Interviewer: How does a small protein grip an exposed strand whose few greasy side chains lie among acidic and polar ones? That is the problem at this site on bacterial translation initiation factor IF-1.

The target sequence is: MAPPKRRGGAKPKGPKRDTRRTPDDEPRQTRSDAIEVTGTVVEPLPNAMFRVELENGHIVLAHISGKMRRHFIRILRGDKVTVELSPYDLSRGRVVYRFK

The starting 88-residue minibinder is: GPEDEAVIRFTLRHKGKIQKIIIRGRKKKGKPLKLSKKFRKKLKKLFKKLRKKFPKKTVENVINIINSFIKENKNFKPELETYEEIEQ

In silico complex, binder last:
Amino acid sequence: MAPPKRRGGAKPKGPKRDTRRTPDDEPRQTRSDAIEVTGTVVEPLPNAMFRVELENGHIVLAHISGKMRRHFIRILRGDKVTVELSPYDLSRGRVVYRFK
Amino acid sequence: GPEDEAVIRFTLRHKGKIQKIIIRGRKKKGKPLKLSKKFRKKLKKLFKKLRKKFPKKTVENVINIINSFIKENKNFKPELETYEEIEQ
Repeated sequence: MAPPKRRGGAKPKGPKRDTRRTPDDEPRQTRSDAIEVTGTVVEPLPNAMFRVELENGHIVLAHISGKMRRHFIRILRGDKVTVELSPYDLSRGRVVYRFK
Repeated sequence: GPEDEAVIRFTLRHKGKIQKIIIRGRKKKGKPLKLSKKFRKKLKKLFKKLRKKFPKKTVENVINIINSFIKENKNFKPELETYEEIEQ
């Protein structure tokens, strides 16, 4: 009695590396890798962007976080804010908190 | 006022861990100061701890920030303050 025919009995090997993919185990959409700094808004800019001067005098170009935008948080010149720095460009960030 | 003091403070967050870092320096008279052995040892210990707890890119960015601050403030004797928290 012949055994049943089997097609494709070999499992494909997964690639050991895939240089075209970003690392999947890093949650890039979360704030788990954030460096947060405090600064003062020097100038509001178009498109909900802000020029923020940090405590060390450096300037960061930051946009408002989606959460703050959804809560209609208004950010004005002179406001003290927390900025979450971009891990890829420390001159850029996201405003995530406004102090009273 | 602040001309006698330079400060940088920042917070790292990763997987419920919070590391706060403060470096402040008071201006000293005379020529630029060498970093003390105590301060250098504290930095080395901090960076070693951070490499165990935080992603490589985050640690590289922290090192760059601290080095730039020190380079910009050579007339100051810097002191390092660190503390850790766990988010509940």

Designer: All structures and binding effects here are computed, and would take experiments to confirm. Each variant is compared with the parent sequence, meaning the best design so far.

Interviewer: What verdict would you give Leu12Phe with Arg13Tyr, in the binder's first strand?

Designer: Unfavourable; predicted binding falls sharply. Leu12 rests against the target's Ile35, and Arg13 forms a salt bridge with its Glu36. The variant has no reliable placement on the target. Added bulk or the lost charge could be responsible, but the replacements can't be judged separately.

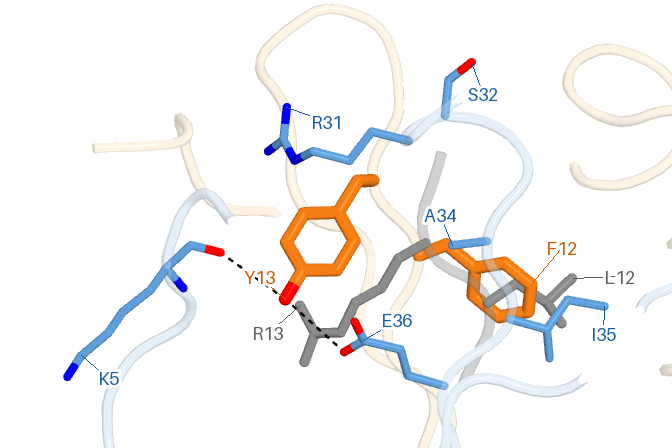
Leu12Phe and Arg13Tyr, with old side chains gray, new ones orange, and target residues including Ile35 and Glu36 blue. The close-ups each come from a single predicted structure, whose polar contacts are dashed; the text counts only contacts that most of the models share.

Interviewer: Does Lys57Tyr, in the second helix, make the association less stable?

Designer: Yes, much less stable in the prediction. Lys57 lies against the target's Pro87, and with tyrosine no dependable complex emerges. Perhaps a rigid ring can't fit where a flexible chain does.

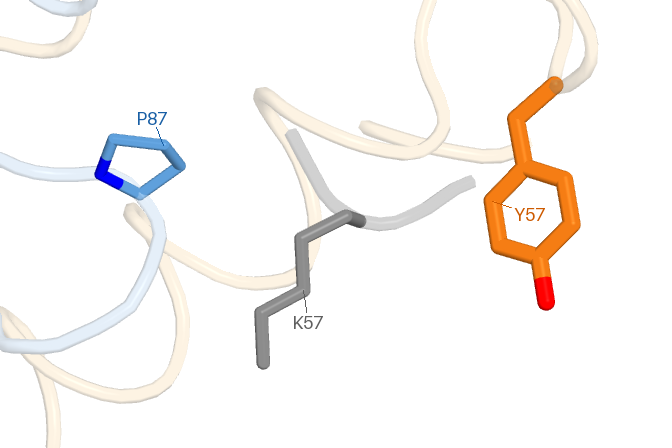
Lys57Tyr, overlaid on the parent's pose, beside target Pro87.

Interviewer: Is the variant with Leu12Val and Arg13Glu a stronger binder?

Designer: No, it's predicted to be far weaker, and its position is uncertain. Valine may fall short of the target's Ile35, while glutamate would put a negative charge near its Glu36. Either could contribute.

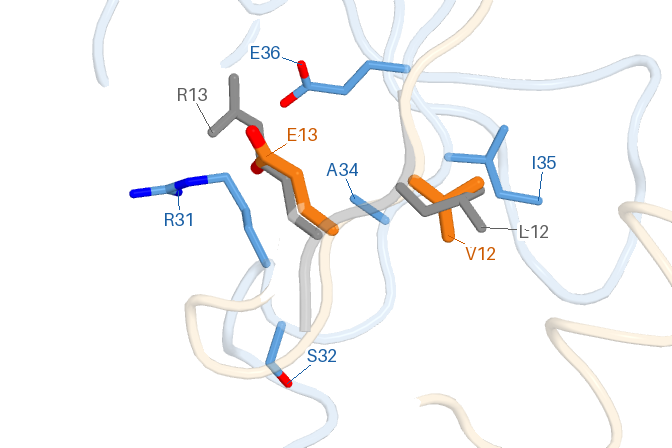
Leu12Val and Arg13Glu, overlaid on the parent's pose, near target Ile35 and Glu36.

Interviewer: What would you expect from Ile8Arg, in the first strand?

Designer: Expect much weaker binding, most likely. Ile8 touches the target's Asn56. The variant can't be placed with confidence, so I can only infer that a long, charged chain suits that spot poorly.

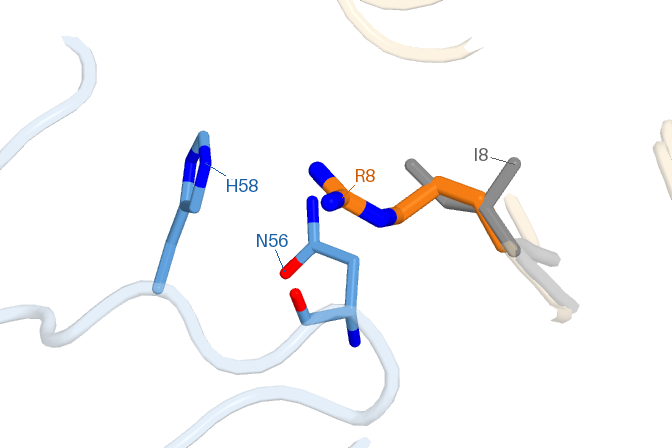
Ile8Arg, overlaid on the parent's pose, with target Asn56 and His58.

Interviewer: Does Arg9Asn, next door, do anything to binding at all?

Designer: Yes, it greatly weakens predicted binding. Arg9 lies against the target's Glu55 and forms a salt bridge with it. Asparagine is short and neutral, and probably gives up that attraction with little in return. No clear binding arrangement remains.

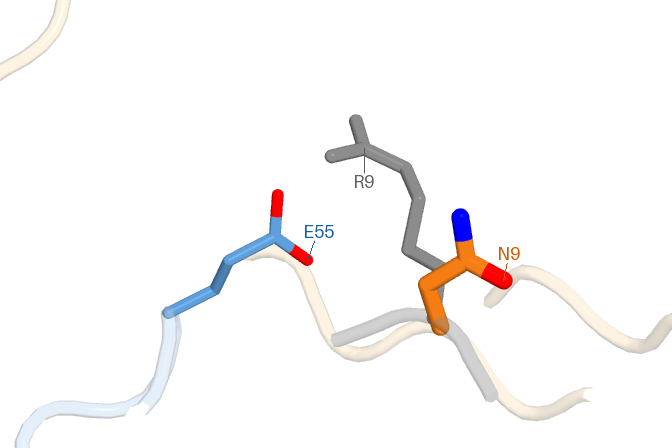
Arg9Asn, overlaid on the parent's pose, with target Glu55.

Interviewer: Would Ile8Val count as affinity-maturing?

Designer: No, it severely erodes predicted affinity and leaves the placement unresolved. Valine is only one carbon smaller. That may loosen the fit against the target's Asn56, though this contact hardly explains so large a loss.

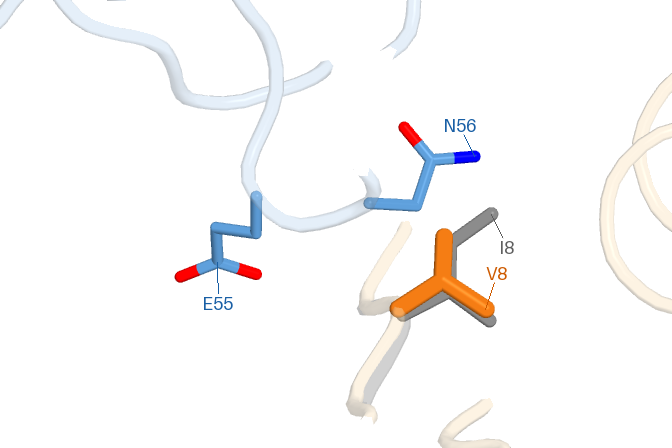
Ile8Val with target Glu55 and Asn56.

Interviewer: What's your verdict on Thr58Met with Glu72Lys, both in the second helix?

Designer: Favourable; predicted binding goes up, and this becomes the parent sequence. Where Thr58 touches the target's Ile35, the longer methionine reaches Asp33 too. Position 72 trades a hydrogen bond to target His58 for a salt bridge with Glu53 and contact with Asn56.

The binder also shifts. Its Ile8 now meets target Val37 and Glu55, and its Arg9 pairs backbone to backbone with target Thr38. Meanwhile Arg9 leaves target Glu55, and Leu12 leaves target Ile35. Longer reach and complementary charge are both plausible benefits, but neither replacement can take sole credit.

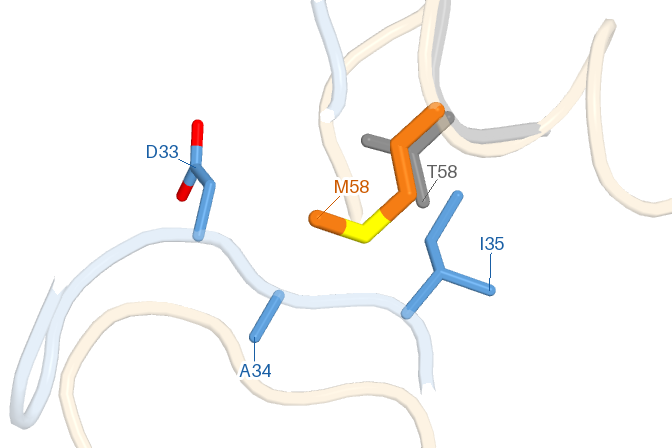
Thr58Met, with the old binder overlaid on the new pose, near target Asp33, Ala34 and Ile35.

Interviewer: Does Pro55Gly, in a binder loop, destabilize the association?

Designer: No, computed stability is about the same. Proline only grazes the target's Asp33, and glycine makes no lasting contact, so there seems little to lose. The binder's Leu12 regains contact with target Ile35, without evident benefit. Proline stays.

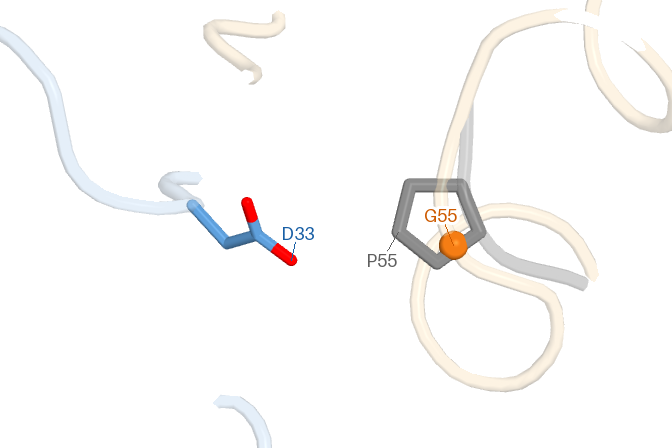
Pro55Gly near target Asp33.

Interviewer: Is the Phe69Gln variant a stronger binder?

Designer: No, it's modelled as far weaker. In the parent sequence, this second-helix ring lies against the target's Glu55 and Asn56. Even polar residues offer surfaces to pack against, and flexible glutamine may cover them poorly. The variant has no trustworthy bound arrangement.

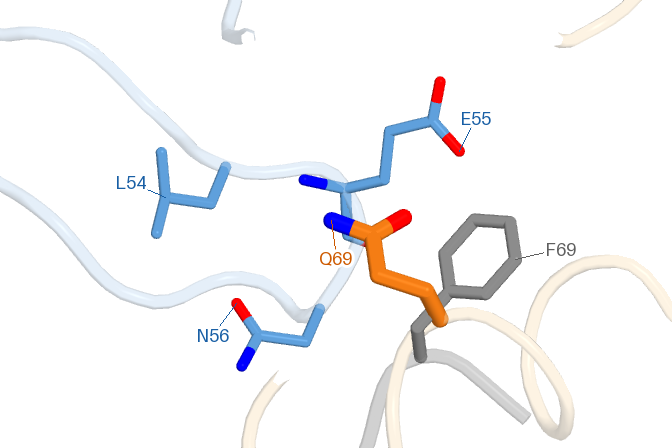
Phe69Gln with target Leu54, Glu55 and Asn56.

Interviewer: And what would you expect from Phe69Arg?

Designer: Expect much weaker binding, probably. Arginine could in principle pair with the target's Glu55, yet no convincing complex appears. Together with glutamine, this suggests that the flat, nonpolar ring matters more here than polar partnerships.

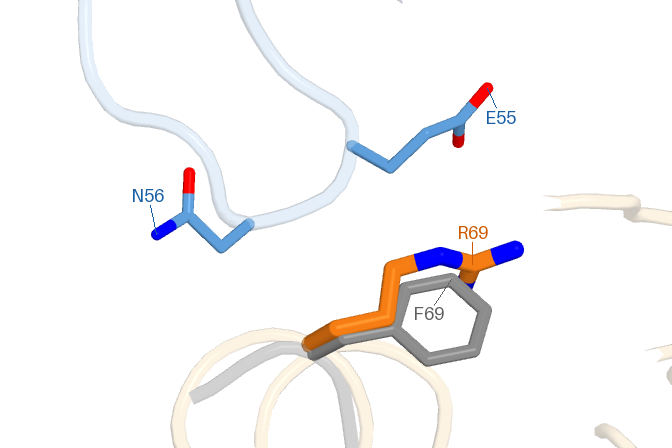
Phe69Arg with target Glu55 and Asn56.

Interviewer: Does Arg9Ile do anything to binding?

Designer: Yes, it strengthens predicted binding and joins the parent sequence. Both residues touch the target's Thr38 and hydrogen-bond to it through their backbone, so the contacts don't explain the gain. Since the shift, arginine has no salt bridge to lose. Isoleucine, branched close to the backbone, favours strand geometry as asparagine does not, and may steady the pairing.

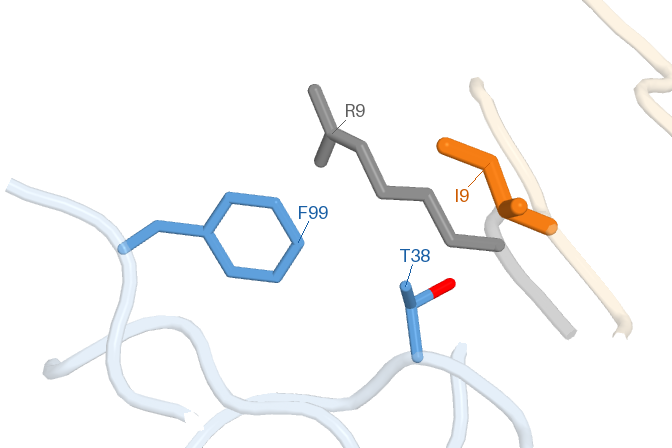
Arg9Ile with target Thr38 and Phe99.

Interviewer: Would Phe10Lys, in the same strand, mature affinity?

Designer: No, computed affinity drops steeply. Phe10 sits against the target's Val37, and lysine would bring a charge to that greasy surface. Stripping water from a charge is costly, a likely explanation, although the variant's placement is too uncertain to tell.

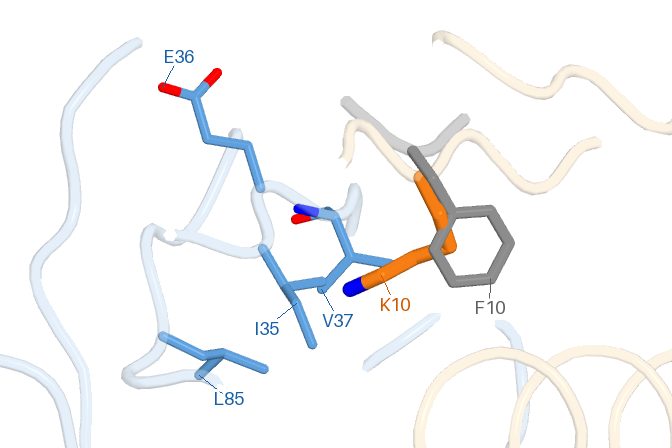
Phe10Lys, overlaid on the parent's pose, with target Ile35, Glu36, Val37 and Leu85.

Interviewer: How would you judge Ile8Phe?

Designer: Unfavourable; predicted binding goes far down. Ile8 touches the target's Val37 and Glu55, whereas phenylalanine keeps only Glu55. The binder's Ile9 loses its hydrogen bonds to target Thr38, and its Ile65 loses target Asn56. The ring may prise the strands apart. With arginine and valine also faring badly, the position seems to need isoleucine's particular shape.

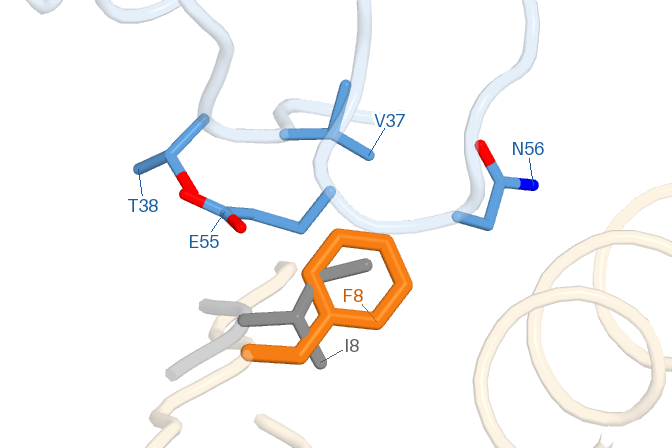
Ile8Phe with target Val37, Thr38, Glu55 and Asn56.

Interviewer: Does Phe10Ile make the association less stable?

Designer: No, it becomes far more stable in the prediction, and the replacement is carried forward. Isoleucine keeps the contact with target Val37, while the binder's Ile65 gains contacts with target Val37 and Leu90. At target Asn56, the binder's Ser68 exchanges a hydrogen bond for simple contact, and its Lys72 loses touch. A smaller, still nonpolar side chain may let the helix settle closer.

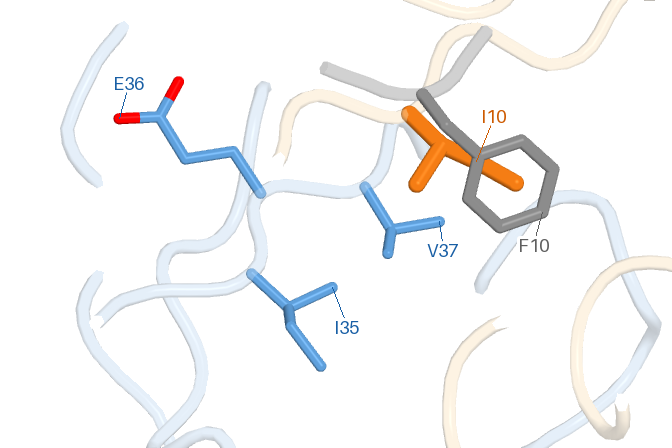
Phe10Ile with target Ile35, Glu36 and Val37.

Interviewer: Is the Gln88Ile variant a stronger binder?

Designer: No, it's predicted to bind about as well. This is the binder's C-terminal residue, and neither side chain holds on to the target, which probably explains the indifference. Glutamine stays.

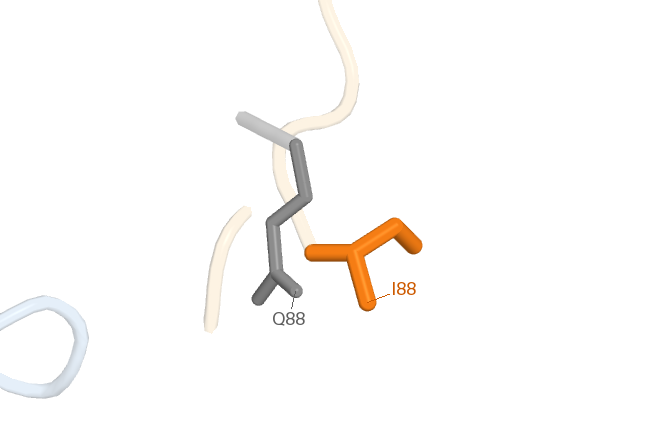
Gln88Ile, with the old binder overlaid on the new pose and no target residue close enough to draw.

Interviewer: What would you expect from Ser68Thr, in the second helix?

Designer: Expect roughly unchanged binding. Serine rests against the target's Asn56, and threonine hydrogen-bonds to it. Such a bond may simply replace one to water, for little net gain. The parent sequence keeps serine.

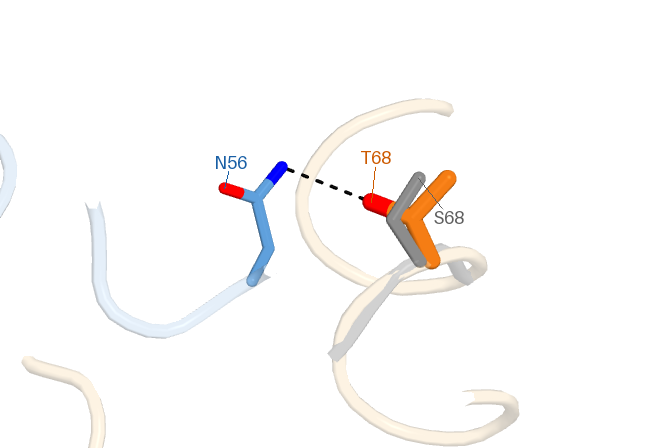
Ser68Thr, with the old binder overlaid on the new pose, beside target Asn56.

Interviewer: Do Thr11Phe and Gln88Met together do anything to binding?

Designer: Not really; the pair is predicted to be neutral and isn't kept. In the first strand, position 11 retains its backbone hydrogen bond with target Glu36, and the ring adds contact there. Met88 just brushes target Arg28. The binder's Arg13 gains a hydrogen bond to the backbone of target Ser32, but also comes against the like-charged target Arg31. Gains and repulsion may cancel.

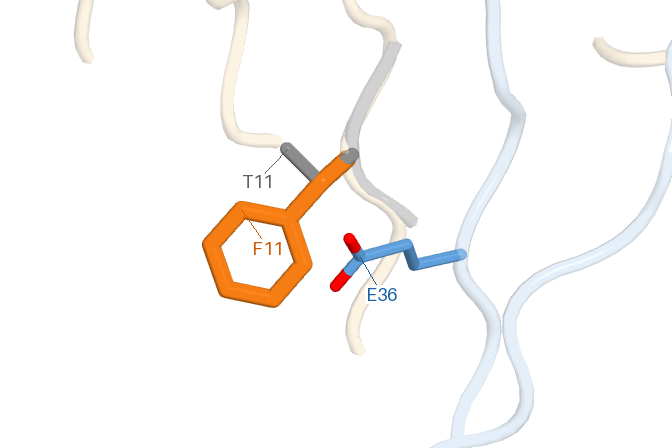
Thr11Phe with target Glu36.

Interviewer: Which design comes out best overall?

Designer: The one carrying Arg9Ile, Phe10Ile, Thr58Met and Glu72Lys. It is predicted to bind far better than the start, with a confidently modelled interface.

Its sequence is: GPEDEAVIIITLRHKGKIQKIIIRGRKKKGKPLKLSKKFRKKLKKLFKKLRKKFPKKMVENVINIINSFIKKNKNFKPELETYEEIEQ

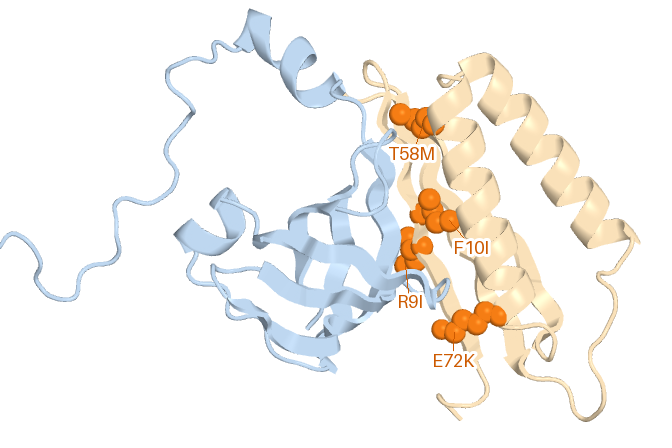
The final complex, with the target pale blue, the binder pale orange, and side chains that differ from the start as orange spheres.

Interviewer: So what does this target want from a binder?

Designer: The predictions favour a paired strand with a helix alongside. The backbones of binder residues 9, 11 and 13 bond to target Thr38, Glu36 and Ala34 respectively. Isoleucine is preferred at binder positions 8, 9 and 10, with 8 and 10 covering target Val37.

From the helix, Met58 and Val62 cover target Ile35, Ile65 reaches target Val37 and Leu90, and Phe69 lays its ring against target Glu55 and Asn56. Positive side chains meet the acids, Arg13 pairing with target Glu36 and Lys72 with target Glu53, though neither charge's contribution is isolated.

The predictions argue against changing size or charge at binder position 8, putting a ring or a charge at 10, making 69 polar, placing tyrosine at 57, or replacing Leu12 and Arg13 together. Changes at 11, 55, 68 and 88 make little difference. Above all, they favour nonpolar side chains sized to fit without disturbing the strand pairing.